# Tuning a minibinder against a bacterial phosphatase domain

The target is a bacterial protein containing a phosphotyrosine protein phosphatase I domain. Its binding site spans helices, a strand and loops, and mixes nonpolar side chains with charged ones, mostly positive. The binder is a helical miniprotein of 94 residues.

Target sequence: MTRPLRVVFVCAQNKLRSPTAEAVFRTMDGWEVTSAGTNRDAITPVSRDLLEWADVAVCMEKRHRDVLRQQFRGALPDERLVTLGIPDDYEFMDAALVALLERLVPWRLDGVTPRMDA

Starting binder sequence: MSEESREAAERLIREMREAIEIRNVKRLEERAIDYADELVHVASGVDGRLKEEAAGYLSDLWHAVDPGFSQEEKRRRAIAATRGAIEVARRLLA

Predicted structure:
Amino acid sequence: MTRPLRVVFVCAQNKLRSPTAEAVFRTMDGWEVTSAGTNRDAITPVSRDLLEWADVAVCMEKRHRDVLRQQFRGALPDERLVTLGIPDDYEFMDAALVALLERLVPWRLDGVTPRMDA
Amino acid sequence: MSEESREAAERLIREMREAIEIRNVKRLEERAIDYADELVHVASGVDGRLKEEAAGYLSDLWHAVDPGFSQEEKRRRAIAATRGAIEVARRLLA
């Protein structure tokens, strides 16, 4: 591998689901991970700079991906905005949430490669 | 049910029927997850029982890609879950 895959995990408030995903995958070999929220009052709000840094944005729900597409057009190609379909039903580091993330994220990101740096 | 919800359910039926025809399992599952996720939200504003059924098919999609399944098994399971979600959408319209 030449450089790490840059992954940003996205939910609304960046309090529960996306920070859990960041924590779970923090030690994944070949990945550099962070997390953000679509709401302006999120702990780390999504920015154009963050999406331009990322190779892939992993959204918990389709409506989060739709916000990224609408508000940050051109920052990250549509095929690199993916959805897991994980509802806002979990506390931080909930074991069921961790199990879902461990099943879904590697599957969804299989074959995804770093994009060309400018 | 609102006009917006009816239109969403009708669109989701068409989209899910198209997704079942996708040969690539990863693409099929990705599209099916998108549509099932939206269906859960649509149903939650209309009928709580149908919302719970949609959520069950979304869960089936999560488990369809268990690493222990062959690609053929993954595809068969993803199609079955998507067909279940289609039926939920049809019942929302009834």
């Amino acid at each position: 591998m030449t450089r790490p895959l840059r992954v940003v995990f996205v939910c609304a408030q960046n309090k529960l689901r996306s920070p859990t995903a960041e924590a779970v995958f923090r030690t994944m070999d070949g990945w550099e991970v962070t997390s953000a929220g679509t709401n302006r009052d999120a702990i780390t709000p999504v920015s154009r700079d963050l999406l331009e840094w990322a190779d892939v944005a992993v959204c918990m729900e389709k409506r989060h991906r739709d916000v990224l597409r609408q508000q940050f057009r051109g920052a990250l190609p549509d095929e690199r905005l993916v959805t897991l379909g994980i509802p806002d039903d979990y506390e931080f580091m909930d074991a069921a949430l961790v199990a879902l993330l461990e099943r879904l994220v590697p599957w969804r990101l299989d074959g995804v490669t770093p994009r060309m740096d400018a | 049910m609102s006009e917006e919800s009816r239109e969403a359910a009708e669109r989701l039926i068409r989209e899910m029927r198209e997704a079942i025809e996708i040969r690539n399992v990863k693409r099929l599952e990705e599209r099916a997850i998108d549509y099932a996720d939206e269906l859960v939200h649509v149903a939650s504003g209309v009928d709580g029982r149908l919302k719970e059924e949609a959520a069950g098919y979304l869960s089936d999609l999560w488990h369809a890609v268990d690493p222990g399944f062959s690609q053929e098994e993954k595809r068969r399971r993803a199609i079955a879950a998507t067909r279940g979600a289609i039926e939920v959408a049809r019942r929302l319209l009834a």

Every structure and effect on binding described here is computed, not measured. Each mutant is compared with the baseline, the best design up to that point.

## The surface around target Leu104 and Trp107

What follows from mutating isoleucine 33 to tyrosine in binder helix 2?

Result: The mutant is predicted to bind far more weakly and is set aside. Ile33 only grazes target Thr83, Leu84, Gly85 and Arg108, yet with tyrosine the model finds no reliable binding arrangement. The larger ring probably lacks room.

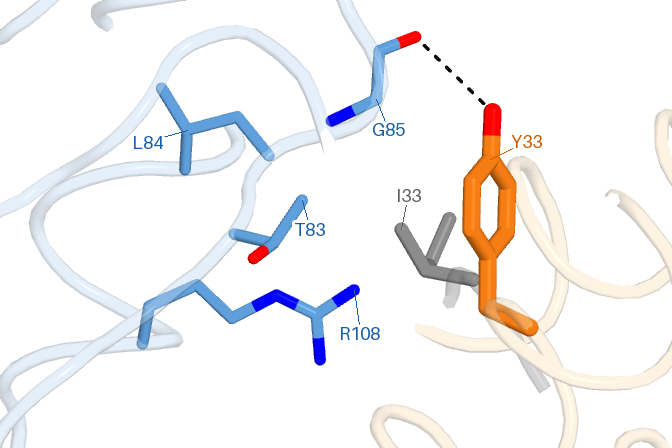
Isoleucine 33 to tyrosine near target Thr83, Leu84, Gly85 and Arg108, with the old side chain gray, the new one orange and target residues blue. Only one of the repeated predictions is pictured each time, with dashes for its possible hydrogen bonds; the text counts only contacts that most of the models share.

How does tryptophan 62 to aspartate, in binder helix 3, fare?

Result: This mutation is computed to be highly unfavorable and is dropped. Trp62 rests against target Pro87, Leu100 and Leu104, whereas the mutant cannot be placed with confidence. A short, charged side chain likely suits this nonpolar patch poorly.

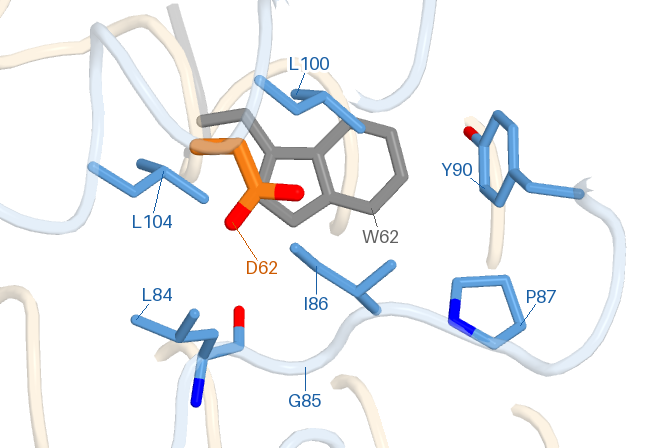
Tryptophan 62 to aspartate, overlaid on the baseline pose, near target Pro87, Leu100 and Leu104.

Does lysine 74 to glutamate, in binder helix 4, matter?

Result: Predicted affinity is about the same, so lysine stays. Lys74 lies against target Trp107, while glutamate makes no lasting contact, which suggests that this interaction contributes little.

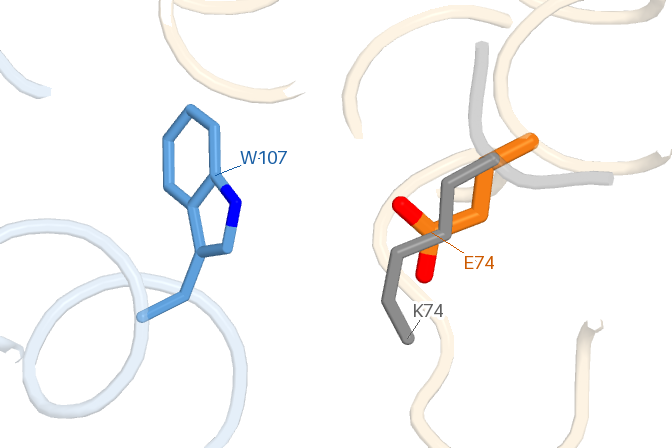
Lysine 74 to glutamate beside target Trp107.

What about tryptophan 62 to histidine in binder helix 3?

Result: The mutation is expected to enhance affinity, and His62 joins the baseline. Histidine gives up target Pro87 but still touches Leu100 and Leu104, and it adds hydrogen bonds to the backbone of Leu84 and Gly85. A compact ring with polar nitrogens seems to suit a spot where nonpolar side chains meet exposed backbone. Elsewhere, binder His41 gains a hydrogen bond to target Arg63, and binder Asp66 loses its salt bridge to target Arg103.

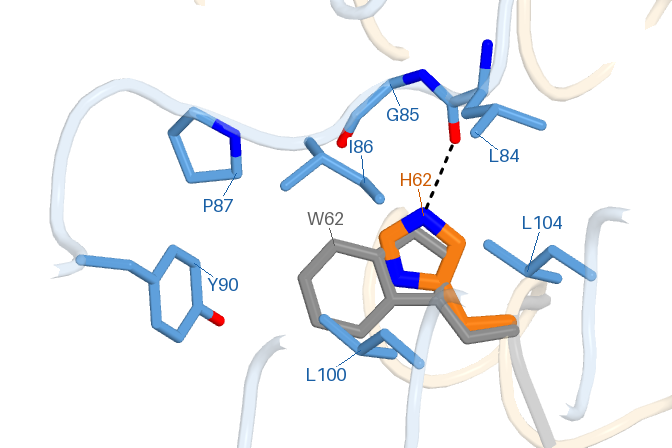
Tryptophan 62 to histidine among target Leu84, Gly85, Pro87, Leu100 and Leu104.

What is the effect of glutamate 29 to leucine in binder helix 2?

Result: This mutant is predicted to bind much more tightly and becomes the baseline. Glutamate forms a hydrogen bond with target Trp107 and a salt bridge with Arg108; leucine trades both for packing against Trp107. Binder Glu30 and Ile33 also settle onto that tryptophan as Val25 leaves it, and binder Lys26 shifts a hydrogen bond from the backbone of target Arg108 to that of Trp107. Covering the indole ring appears to be worth more than the polar contacts lost.

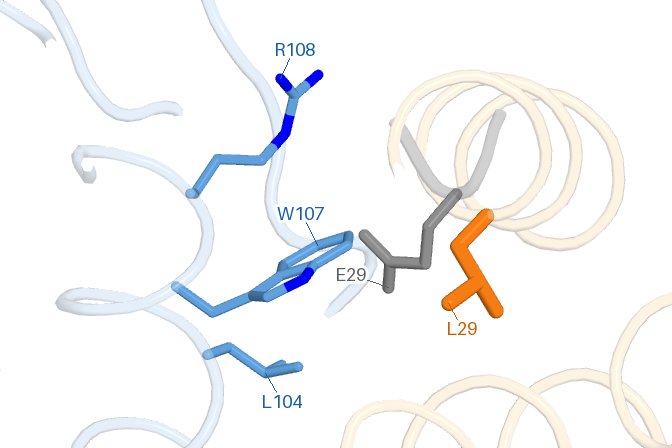
Glutamate 29 to leucine near target Leu104, Trp107 and Arg108.

How does the design respond to lysine 26 to glutamate, also in binder helix 2?

Result: By the model, the mutant is far less likely to bind, and lysine is retained. Lys26 leans on target Trp107 and hydrogen-bonds to the backbone of Trp107 and Asp110. With glutamate, no dependable complex emerges, plausibly because a carboxylate cannot donate hydrogen bonds to backbone carbonyls.

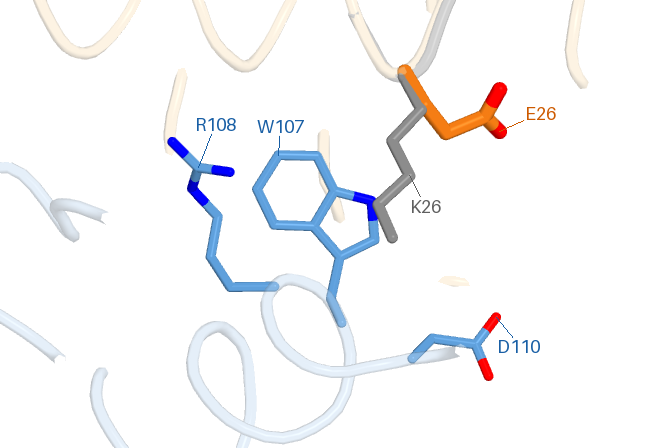
Lysine 26 to glutamate, overlaid on the baseline pose, near target Trp107, Arg108 and Asp110.

## The polar patch around target Arg63, and a binder loop

What does histidine 41 to arginine do in binder helix 2?

Result: It is expected to reduce affinity, so histidine stays. His41 both touches and hydrogen-bonds to target Arg63. Arginine keeps the packing and forms a salt bridge with target Glu61, but it loses the hydrogen bond and brings positive charge close to Arg63, which may outweigh the gain. Binder His62 also loses its bond to the backbone of target Leu84.

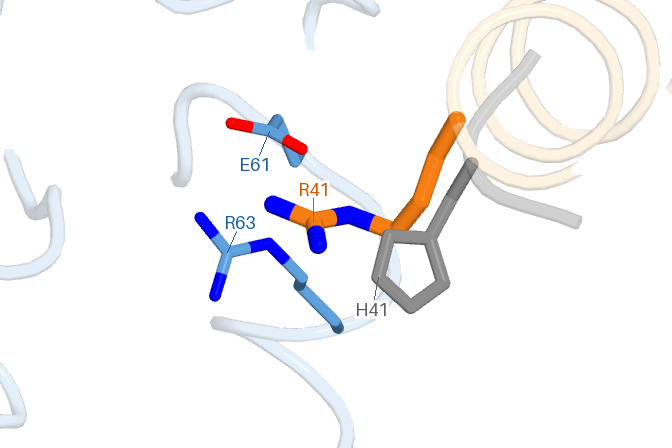
Histidine 41 to arginine near target Glu61 and Arg63.

What happens with aspartate 34 to asparagine in the same binder helix?

Result: The mutation is computed to be unfavorable and is not kept. Asp34 makes a salt bridge with target Arg65 and a hydrogen bond with Thr83, whereas asparagine merely brushes target Lys62 and Thr83. Since the two side chains are similar in size, the negative charge is probably what matters.

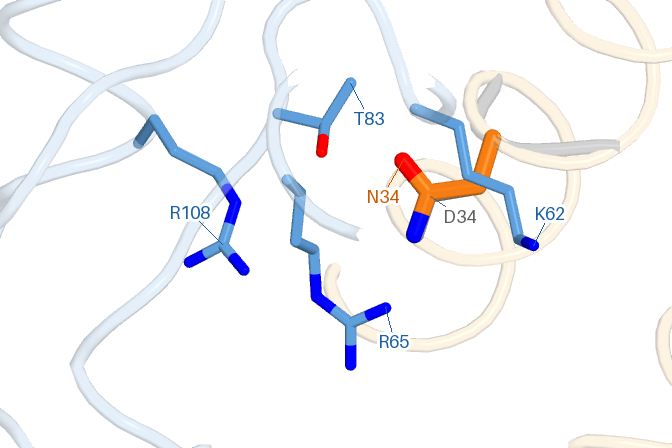
Aspartate 34 to asparagine near target Lys62, Arg65, Thr83 and Arg108.

Does aspartate 47 to serine, in a binder loop, change the prediction?

Result: The mutation is computed to be roughly neutral, and the baseline stands. Neither side chain keeps any steady contact with the target.

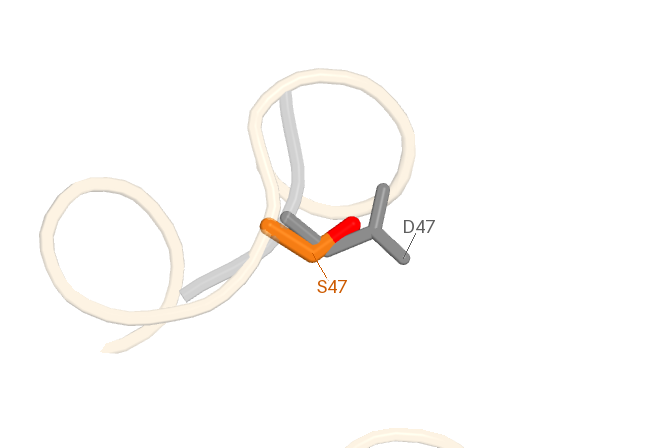
Aspartate 47 to serine, with no target residue close enough to draw.

How does histidine 41 to lysine, in binder helix 2, compare with the baseline?

Result: The mutant is predicted to bind much more weakly and is discarded. Like arginine, lysine pairs with target Glu61 and lies against Arg63 without hydrogen-bonding to it. Binder Asp37 loses its packing with target Glu61, and binder His62 its bond to target Leu84. Both mutants suggest that a positive side chain is a poor replacement for histidine beside Arg63.

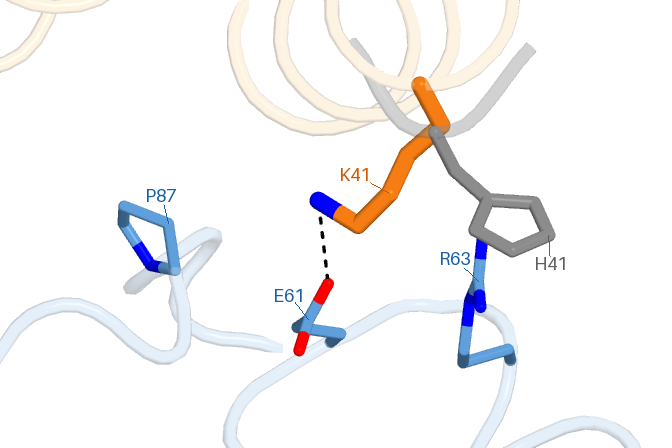
Histidine 41 to lysine near target Glu61, Arg63 and Pro87.

## The contact face of binder helix 3

What comes of valine 65 to asparagine in this helix?

Result: The mutation is expected to reduce affinity sharply, so valine remains. Val65 nestles against target Arg103, Leu104 and Trp107, while the mutant has no well-defined bound position. Burying a polar amide among these side chains is likely costly.

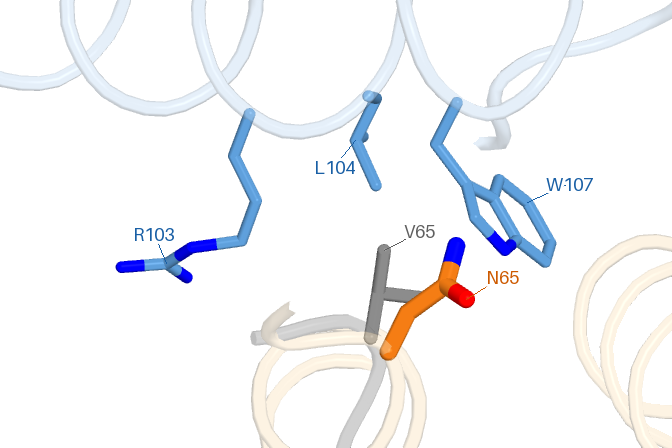
Valine 65 to asparagine, overlaid on the baseline pose, near target Arg103, Leu104 and Trp107.

How does leucine 58 to phenylalanine, in the same helix, fare?

Result: Binding becomes far less likely, by the model, and leucine stays. Leu58 only skims target Gly85, yet the mutant yields no trustworthy complex. That faint contact does not explain the effect, though the ring may be too bulky.

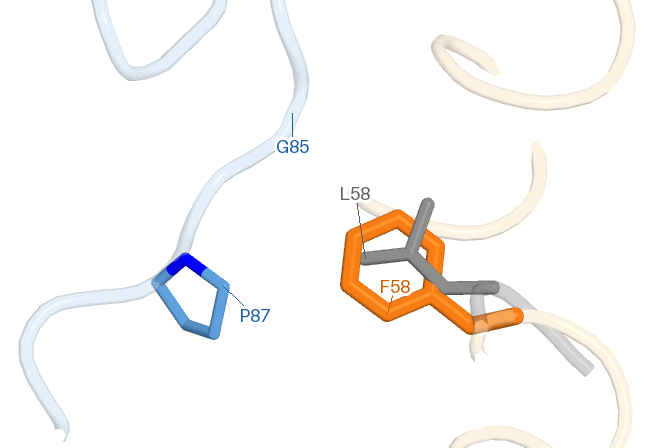
Leucine 58 to phenylalanine near target Gly85 and Pro87.

What follows from histidine 62 to isoleucine, one turn further along?

Result: This is computed to be strongly unfavorable, and histidine is kept. Isoleucine still touches target Leu104 but loses Leu100 and cannot make histidine's hydrogen bonds to Leu84 and Gly85. Binder Asp66 regains its salt bridge with target Arg103, but binder Glu30, His41 and Val65 lose interactions with target Arg108, Arg63 and Arg103, respectively. Nonpolar character alone seems insufficient here.

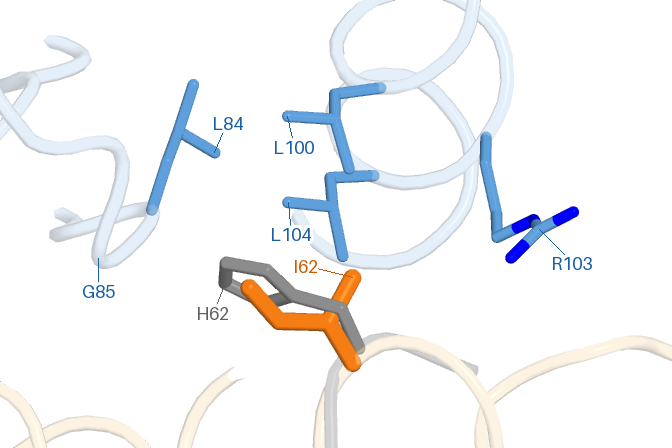
Histidine 62 to isoleucine among target Leu84, Gly85, Leu100, Arg103 and Leu104.

## From target Trp107 to the Pro87 loop

What does leucine 29 to arginine do in binder helix 2?

Result: The mutant is predicted to bind far more weakly and is rejected. Leu29 covers target Trp107, and with arginine the model cannot settle on a complex. Lost nonpolar packing and repulsion from nearby target Arg108 are both plausible causes.

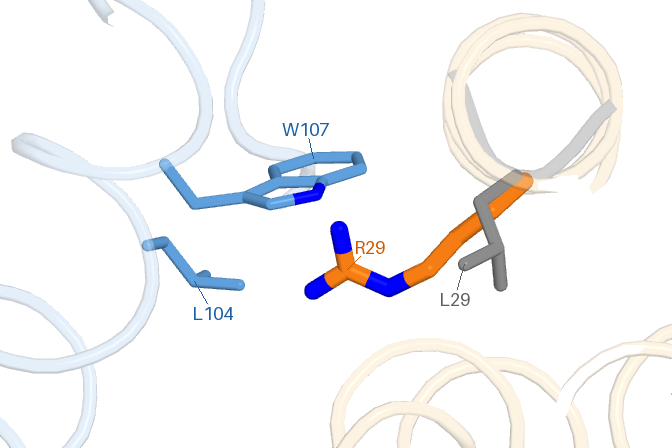
Leucine 29 to arginine, overlaid on the baseline pose, near target Leu104 and Trp107.

What about glutamate 30 to isoleucine at the neighboring binder position?

Result: The mutation is expected to enhance affinity, and Ile30 enters the baseline. Isoleucine keeps glutamate's packing against target Trp107 and Arg108 without the salt bridge to Arg108. Binder Ile33 and Leu58 now meet target Gly85 and Pro87, respectively, and binder Lys51 pairs with target Asp89. In exchange, binder Asp34 loses its salt bridge to target Arg65, and binder Asp37 and His62 lose hydrogen bonds to the backbone of target Lys62 and Leu84. The gain may reflect broader nonpolar packing.

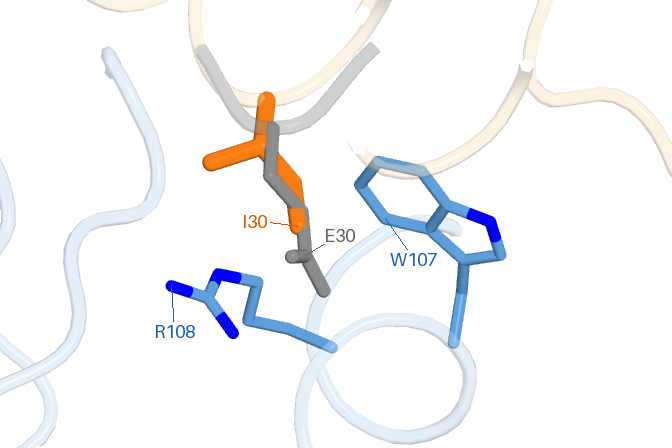
Glutamate 30 to isoleucine beside target Trp107 and Arg108.

On this baseline, how does leucine 58 to phenylalanine in binder helix 3 fare?

Result: It is again computed to be highly unfavorable and is left out. Leucine rests on target Pro87, and phenylalanine reaches Gly85 as well. However, binder Ile33, Asp37 and Lys51 lose their contacts with target Trp107, Gly85 and Asp89, respectively, as though the larger ring pries the surfaces apart.

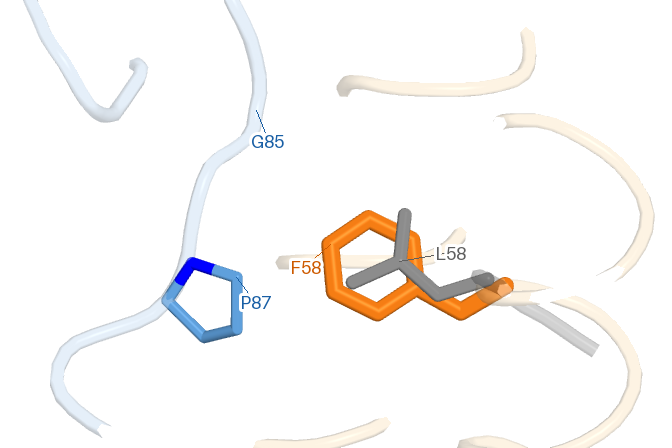
Leucine 58 to phenylalanine beside target Gly85 and Pro87.

## The whole interface

The best design carries three mutations: tryptophan 62 to histidine, glutamate 29 to leucine and glutamate 30 to isoleucine. It is predicted to bind far more tightly than the starting design, with a confidently modelled interface.

Final binder sequence: MSEESREAAERLIREMREAIEIRNVKRLLIRAIDYADELVHVASGVDGRLKEEAAGYLSDLHHAVDPGFSQEEKRRRAIAATRGAIEVARRLLA

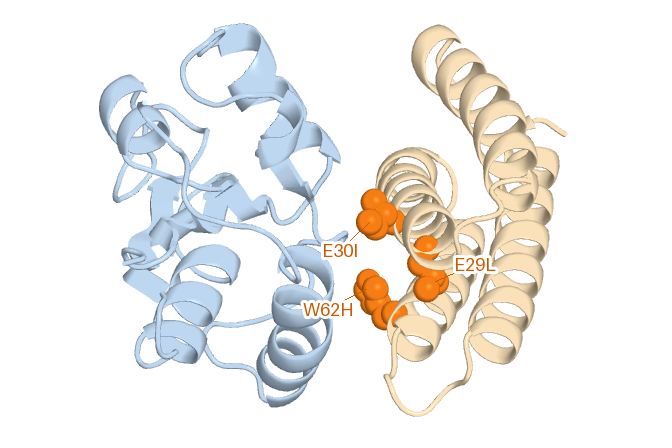
The final complex, with the target pale blue, the binder pale orange and side chains that differ from the start as orange spheres.

The predictions favor a binder that surrounds target Trp107 with aliphatic side chains at positions 29, 30, 33 and 65, while its Lys26 bonds to the target backbone. They favor histidine at binder position 62, combining packing with a hydrogen bond to target Gly85, and at position 41, facing target Arg63. Near target Thr83, aspartate is preferred over asparagine at binder position 34.

On the binder, the predictions argue against aromatic bulk at 33 and 58, charge at 29, glutamate at 26, long positive side chains at 41, aspartate or isoleucine at 62, and a polar amide at 65.